The target is EthD, an ethyl tert-butyl ether degradation protein from Alphaproteobacteria.

Target sequence: MPMPRFKMLVFSEPFEGREEDFNTWYTGRHLDDICALPGFSGAQRFKLHSVSMGKTLNKYLAIYDLEHDDPDWVVENMFAHRDTAAMPIDPAFNLDATTVMVYEELTPPVTAKS

Starting antibody Fv, numbered sequentially along each chain: VH: QVQLQESGPGLVKPSETLSLTCTVSGGSVSGSDITLGWIRQPPGKGLEWIGSIQDEIVTQYNPSLKSRVTISVDTSKNQFSLKMNSMTAADTAVYYCARLDLELDRRIGMLRASDFEYWGQGTLVTVSS VL: QSALTQPPSVSGAPGQRVAISCTGSSAYINSVTDIHWYQQLPRTAPKLLIYGNNKRASGVPDRFSGSQSGTSASLVITGLQPEDEADYFCQSFRYVSRTAVFGTGTKVTVL

Predicted structure:
Amino acid sequence: MPMPRFKMLVFSEPFEGREEDFNTWYTGRHLDDICALPGFSGAQRFKLHSVSMGKTLNKYLAIYDLEHDDPDWVVENMFAHRDTAAMPIDPAFNLDATTVMVYEELTPPVTAKS
Amino acid sequence: QVQLQESGPGLVKPSETLSLTCTVSGGSVSGSDITLGWIRQPPGKGLEWIGSIQDEIVTQYNPSLKSRVTISVDTSKNQFSLKMNSMTAADTAVYYCARLDLELDRRIGMLRASDFEYWGQGTLVTVSS
Amino acid sequence: QSALTQPPSVSGAPGQRVAISCTGSSAYINSVTDIHWYQQLPRTAPKLLIYGNNKRASGVPDRFSGSQSGTSASLVITGLQPEDEADYFCQSFRYVSRTAVFGTGTKVTVL
């Protein structure tokens, strides 16, 4: 059977006045540090563009691709490496404003017809 | 002080649906750091985790029971509920509700176990004709 | 389902040391799961005894201790007292999913 695919979504924002440091660290190394761990197969960052309906969560979003038969372990192992030499965390990262959630793929990707 | 109380029928007929409610006082049923759960124990036997619910919508169930279990929250009554379909004699047990309060571990950046865990007193459900 | 195995019973005289093992596969006991321990006195709800592998819950005497290594966990009771006669359950807890599995349970008898 194909291995279930999951996405880990990290909604976050920096402490006030620390946005440049936050983005430099996050883009410069943090995605790579996480993707070096078992079970992660890719990542991409996004900045909030607009909110047309609903609640605003955070200014920034990182989406990580998980390919593992135990996605909970993958995420737990990531937390176990947090703020170690292998995965330093910049002081601009506002932990209290961070949301981490995991979604299971329900369908294969749908692509537009060209 | 947080207190939990199970309520519902003590007797259920085979093939029917069990419906239990847990009323929470002195605390909330909502929050990302709150986990609400159901556990059961057949007479003279061990504990079996049935399932949990977080933030009113994030549910996880014991794989062996998943096809016939639903856990839900009613914030207006400060309650959460268990429904279990297709009851059999093997489902005779004491049913407990529980609330687990997780605490942010700032070293690792994740919610982890805390000393604050609350259980109801349990309610016996017998499945008999 | 019984994914965590405990001895069915252990016994000791007052003042003695008893140990309760909790063993499972790496799917249930590993470096990122936590093992919790519950005490269940007769006709009562389970009570949290040890959380986070080795932390005592509030009001739990220091004669109770927990540990985890590899795919095994242990609850140790030193200075066994008559009131320690109870059933003891380990539990593997997964924080990301908020899921749990209980061990098979151990009856401690004080001789």

All structures and outcomes described here are computed predictions, and none comes from an experiment.

## Candidate 1

Suppose the light chain carried L:S97L. Would the antibody become a poorer binder?

Yes, it is predicted to be poorer, so the starting design remains the running best. In CDR-L3, L:Ser97 rests against Asp72 and hydrogen-bonds to it (H: and L: mark the antibody's heavy and light chains; target residues have no prefix). Leucine keeps the contact but has no hydroxyl for the bond. That loss probably outweighs a new backbone hydrogen bond between H:Gly109 and Arg82.

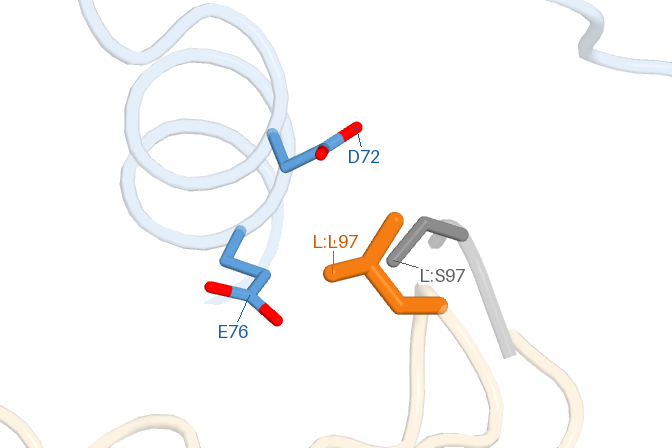
L:S97L beside Asp72 and Glu76, with the old side chain in gray, the new one in orange and target residues in blue. Dashes in these pictures mark polar contacts in a single prediction; the discussion ignores those that don't recur across predictions.

## Candidate 2

Would you keep or drop a variant with H:G31S and L:A57P?

Keep it; predicted binding improves, and it becomes the running best. Neither position, in CDR-H1 and CDR-L2 respectively, has a steady target contact before or after, though L:Val32 gains one with Ala80. Both mutations restrict the backbone and might steady their loops, but their contributions cannot be separated.

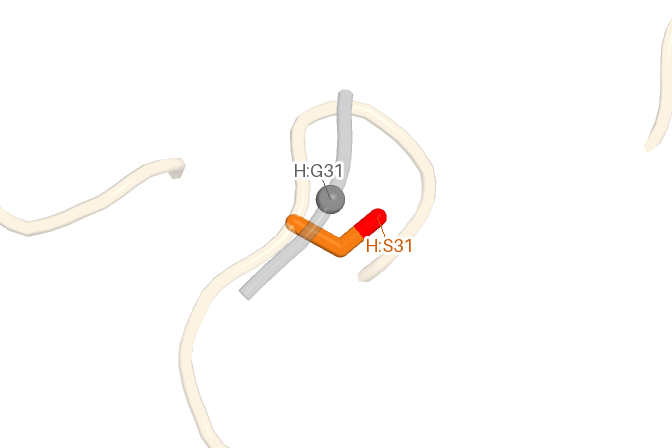
H:G31S, with no target residue near enough to draw.

## Candidate 3

Would you expect H:R106H, H:G109L and L:V32N to help the antibody engage the target?

No, they should greatly hinder engagement, and they are dropped. In CDR-H3, H:Arg106 forms a salt bridge with Asp96 that the shorter, mostly neutral histidine loses. H:Leu109 gains a backbone hydrogen bond to Arg82 and leans on Leu95, both of which glycine only grazes. In CDR-L1, L:Val32 touches Glu76, Phe79 and Ala80, whereas asparagine retains only Glu76. The antibody also shifts on the target. The lost salt bridge is one plausible cause among several.

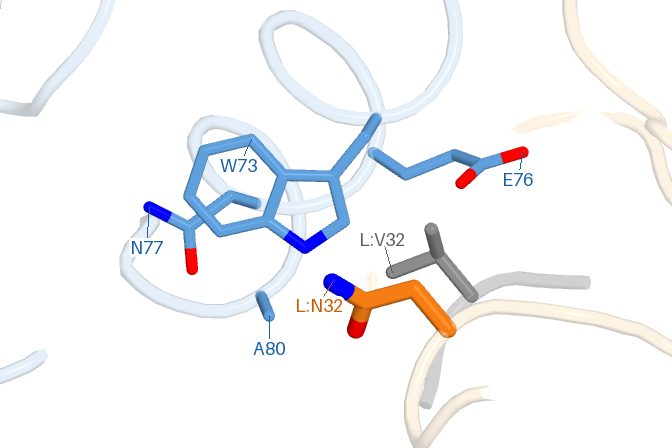
L:V32N near Trp73, Glu76, Asn77 and Ala80, with the old binder laid onto the new pose.

## Candidate 4

How would you characterise the impact of L:V32T on the bound state?

The modelled bound state is destabilised, so valine stays. Threonine has nearly the same shape but swaps a methyl for a hydroxyl. It remains against Glu76 and loses Phe79 and Ala80, suggesting that this patch of the target's helix prefers a nonpolar partner.

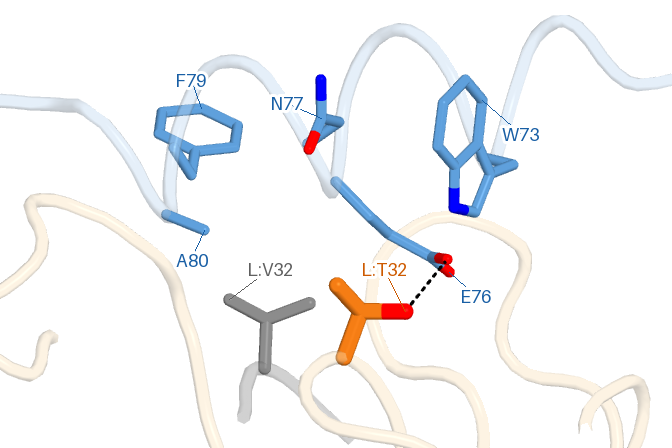
L:V32T with Trp73, Glu76, Asn77, Phe79 and Ala80.

## Candidate 5

How does predicted affinity change with L:V32N alone?

Predicted affinity falls, and the running best stands. Like threonine, polar asparagine keeps Glu76 but gives up Phe79 and Ala80, and L:Val96 also loses contact with Asp72. The setback is smaller than in candidate 3, which implies that the heavy-chain mutations there add a cost.

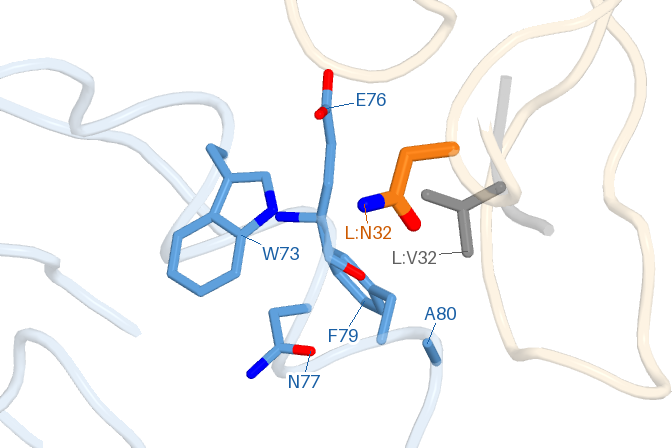
L:V32N with Trp73, Glu76, Asn77, Phe79 and Ala80.

## Candidate 6

Is the variant with H:G109A and L:R94E a stronger binder?

No, it is predicted to be far weaker and is discarded. In the running best, L:Arg94 of CDR-L3 forms salt bridges with Asp70 and Glu76, while H:Gly109 skims Phe79, Arg82 and Leu95. The variant cannot be placed reliably on the target, so its contacts are unknown. Glutamate would probably be repelled by the two acidic residues, although alanine's extra methyl may also matter.

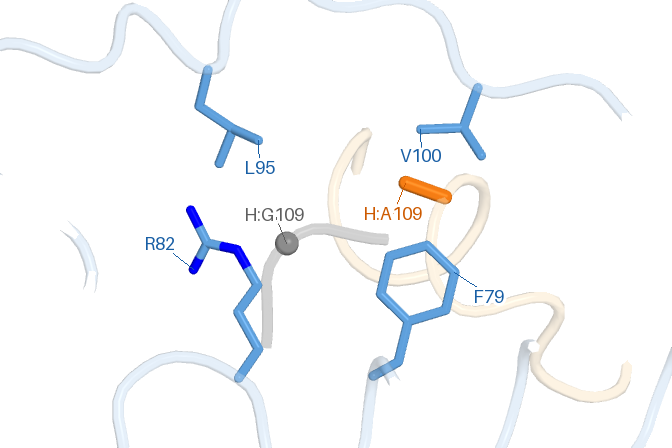
H:G109A near Phe79, Arg82, Leu95 and Val100, with the variant laid onto the earlier design's pose.

## Candidate 7

Suppose L:S31T and L:S97D were present. Would the antibody bind more poorly?

Yes, it is expected to bind much more poorly, and neither mutation is kept. Beforehand, L:Ser31 in CDR-L1 just brushes Ala80, and L:Ser97 lies against Asp72. Afterwards, no dependable pose emerges. Placing aspartate beside Asp72 suggests charge repulsion, but the threonine's share is unknown.

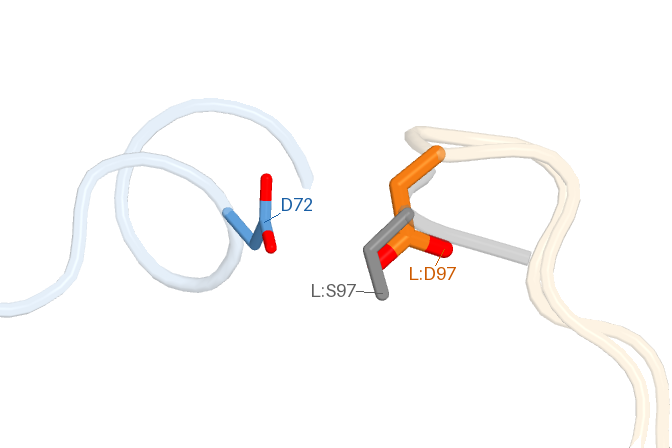
L:S97D beside Asp72.

## Candidate 8

Would you keep the H:M110A variant or drop it?

Keep it; computed binding improves, making this the running best. At this CDR-H3 position, alanine still touches Phe79, as methionine does. H:Ile108 now meets Phe79 too, and backbone hydrogen bonds appear between H:Arg106 and Arg82 and between L:Tyr95 and Glu76, while L:Val32 loses Ala80. Trimming the long side chain may let the neighbouring residues settle closer to the target.

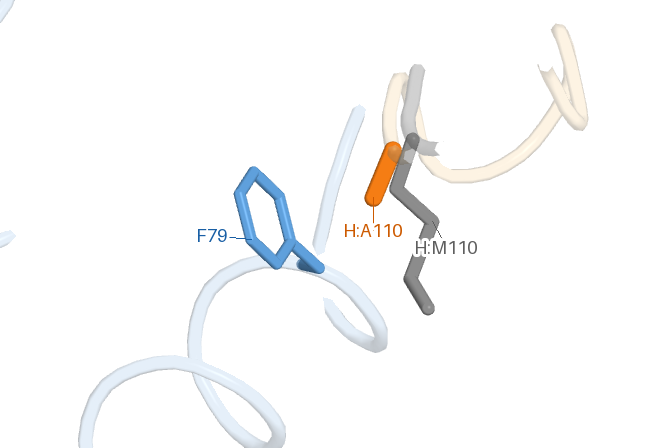
H:M110A beside Phe79.

## Candidate 9

Would you expect L:N30Y and L:R94S to help engagement?

No, they should hinder it severely, so the running best is unchanged. L:Asn30 in CDR-L1 has only a glancing contact with Trp73, whereas L:Arg94 pairs with Asp70 and Glu76. The variant's placement is uncertain. Serine lacks both the reach and the charge for those salt bridges, a likely cost, and the bulky tyrosine could add another.

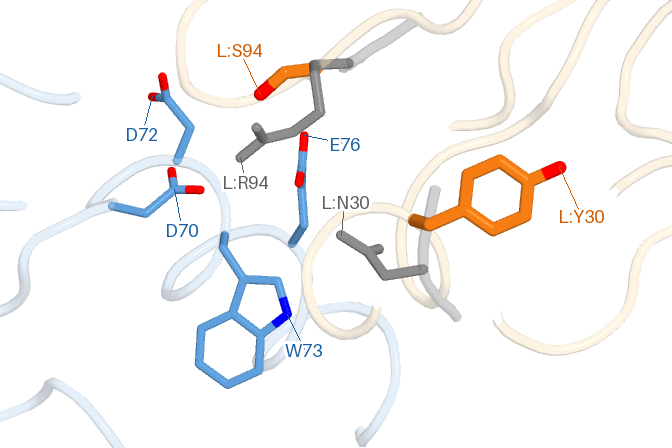
L:R94S and L:N30Y near Asp70, Asp72, Trp73 and Glu76, with the variant laid onto the earlier design's pose.

## Candidate 10

What does L:S31G do to the bound state?

Its predicted stability is about the same, and the mutation is not adopted. Neither serine nor glycine holds a steady target contact here. Elsewhere, L:Thr33 gains a hydrogen bond to Glu76, L:Arg94 loses its salt bridge to that residue, and L:Val96 and L:Ser97 no longer press against Asp72. The gain and losses may roughly cancel.

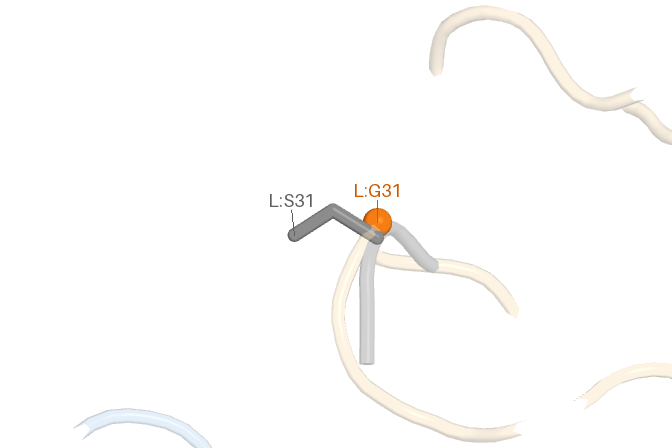
L:S31G, with no target residue within drawing range.

## Candidate 11

What happens to predicted affinity with H:L104I, L:R94Y and L:S97I?

Predicted affinity falls steeply, and all three are dropped. In the running best, H:Leu104 of CDR-H3 meets Leu95, L:Arg94 bridges Asp70 and Glu76, and L:Ser97 touches Asp72. The variant has no trustworthy pose. Removing a positive charge and a small polar residue probably suits that acidic cluster poorly, though isoleucine's different branching could also disturb the fit at Leu95.

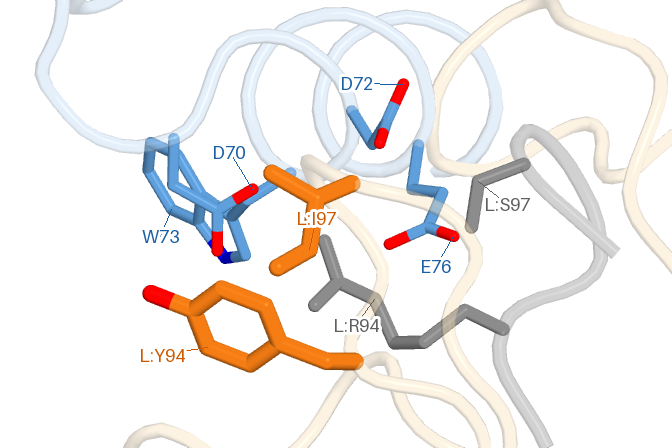
L:R94Y and L:S97I near Asp70, Asp72, Trp73 and Glu76, with the variant laid onto the earlier design's pose.

## Candidate 12

Do H:Q60H and H:A110G make a stronger binder?

No, the prediction is a much weaker one, and it is set aside. H:Gln60 in CDR-H2 has no steady target contact, while H:Ala110 sits against Phe79. The variant's contacts cannot be assigned with confidence. Glycine removes the remaining methyl and loosens the backbone, so the position may need a small side chain rather than none. An indirect effect of the histidine remains possible.

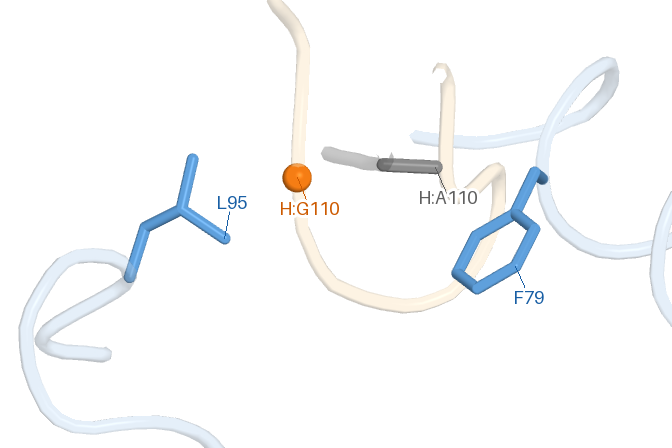
H:A110G near Phe79 and Leu95, with the variant laid onto the earlier design's pose.

## Candidate 13

Suppose H:I108L, L:R94G and L:Y95W were present. Would this be a poorer binder?

Yes, far poorer by prediction, and none is carried forward. Beforehand, H:Ile108 and L:Tyr95 both touch Phe79, and L:Tyr95 also lies against Glu76 and makes a backbone hydrogen bond to it. No reliable arrangement is found for the variant. Glycine cannot supply the salt bridges of L:Arg94, and the other mutations may upset the fit around Phe79, so the cause is unresolved.

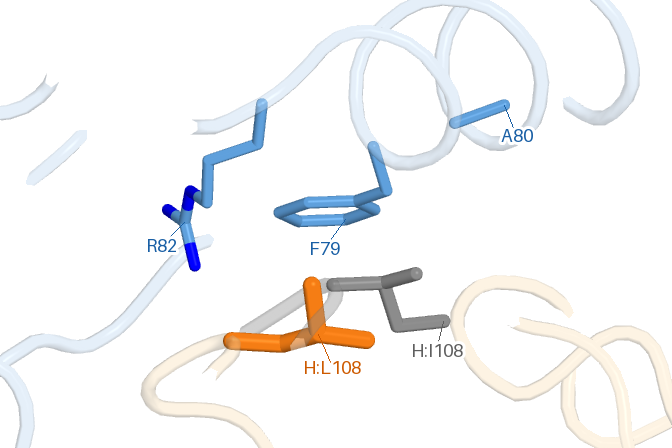
H:I108L with Phe79, Ala80 and Arg82.

## Candidate 14

Would you keep or drop a variant with H:I108L, L:V32L and L:V96P?

Drop it; predicted binding suffers greatly. In the running best, H:Ile108 touches Phe79 and L:Val32 touches Glu76. L:Val96 in CDR-L3 nestles among Asp72, Val75, Glu76 and Phe79, with a backbone hydrogen bond to Glu76. The variant yields no convincing pose. Proline lacks a backbone NH and could break that bond or reshape the loop, but either leucine may contribute.

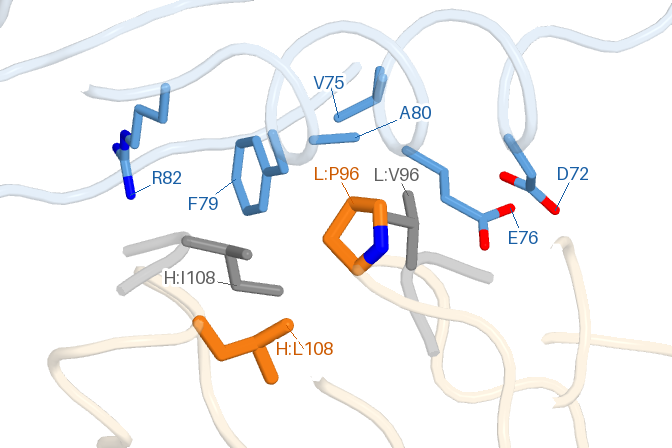
L:V96P and H:I108L with Asp72, Val75, Glu76, Phe79, Ala80 and Arg82.

## Candidate 15

Would you expect H:E117D to help the antibody engage the target?

No, it should hinder engagement greatly, so glutamate stays. H:Glu117 in CDR-H3 makes no steady target contact, and aspartate keeps its charge while being just one methylene shorter. Even so, the variant cannot be confidently positioned. The contacts do not explain this result.

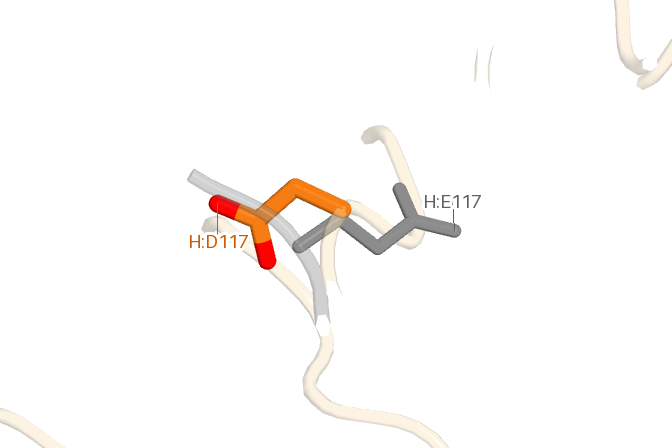
H:E117D, with the variant laid onto the earlier design's pose and no target residue close enough to draw.

## Candidate 16

How do H:G109L and L:N30G affect the bound state?

The computed bound state is strongly destabilised, and both are discarded. H:Leu109 presses against Phe79, Arg82 and Leu95, which glycine only skims, while L:Gly30 loses asparagine's faint contact with Trp73. The backbone hydrogen bond between H:Arg106 and Arg82 disappears, and L:Tyr95 loses both its bond to Glu76 and its packing there. Leucine may wedge the surfaces apart, or glycine may loosen CDR-L1.

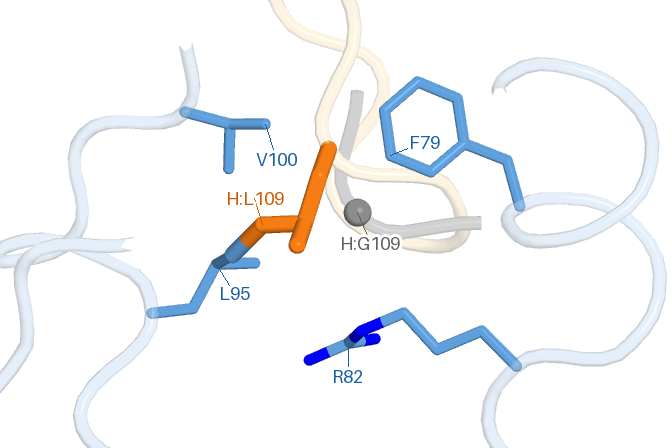
H:G109L with Phe79, Arg82, Leu95 and Val100.

## Candidate 17

How does predicted affinity respond to H:L102F, H:F116K and L:S31G?

Predicted affinity rises, and this becomes the running best. None of these positions, two in CDR-H3 and one in CDR-L1, steadily touches the target before or after. As in candidate 10, L:Arg94 loses its salt bridge to Glu76, and L:Val96 and L:Ser97 lose their packing against Asp72, so the contacts do not account for the gain. Since L:S31G alone makes little difference, one or both heavy-chain mutations probably contribute, perhaps through loop shape.

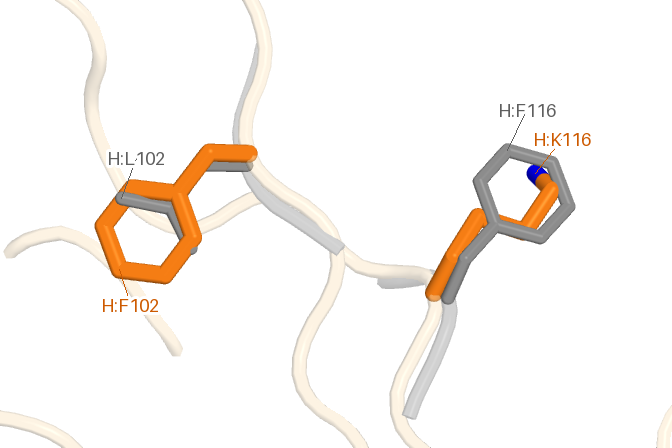
H:L102F and H:F116K, with no target residue near enough to draw.

## What the target wants

The overall best is candidate 17, which carries H:G31S, H:L102F, H:M110A, H:F116K, L:S31G and L:A57P. It is predicted to bind far better than the starting design, and its interface is modelled with confidence.

Final sequence: VH: QVQLQESGPGLVKPSETLSLTCTVSGGSVSSSDITLGWIRQPPGKGLEWIGSIQDEIVTQYNPSLKSRVTISVDTSKNQFSLKMNSMTAADTAVYYCARLDFELDRRIGALRASDKEYWGQGTLVTVSS VL: QSALTQPPSVSGAPGQRVAISCTGSSAYINGVTDIHWYQQLPRTAPKLLIYGNNKRPSGVPDRFSGSQSGTSASLVITGLQPEDEADYFCQSFRYVSRTAVFGTGTKVTVL

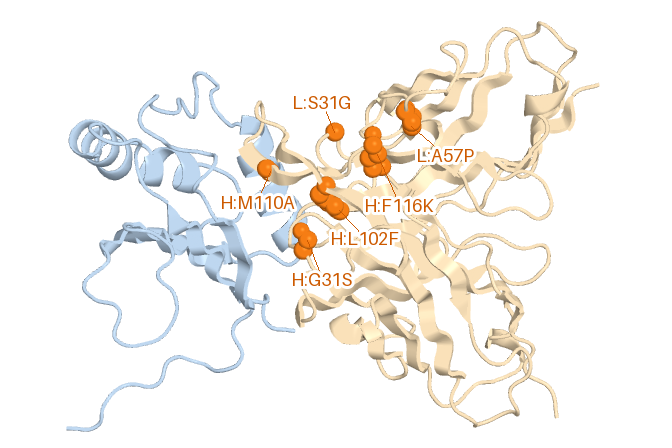
The whole final complex, with the target in pale blue, the binder in pale orange and side chains that differ from the start as orange spheres.

At the acidic cluster of Asp70, Asp72 and Glu76, the predictions favor a long, positive side chain and a small hydrogen-bond donor. L:Arg94 forms a salt bridge with Asp70, L:Ser97 hydrogen-bonds to Asp72, and L:Tyr95 and L:Val96 make backbone hydrogen bonds to Glu76. Every candidate that replaces L:Arg94 fares far worse, though each also carries other mutations.

Along the helix, they favor close nonpolar contact. H:Ile108, H:Ala110, L:Tyr95 and L:Val96 surround Phe79, with small H:Ala110 preferred to methionine. L:Val32 lies against Trp73, Glu76 and Asn77. On the target's loops, hydrophobic H:Leu104 meets Leu95, and positive H:Arg106 pairs with Asp96 while making a backbone hydrogen bond to Arg82.

Single mutations argue against polar replacements for L:Val32, leucine in place of L:Ser97, and shortening H:Glu117. Less certainly, combined mutations argue against adding negative charge opposite the acidic cluster, replacing H:Arg106, enlarging H:Gly109, reducing H:Ala110 to glycine, or exchanging L:Val96 for proline.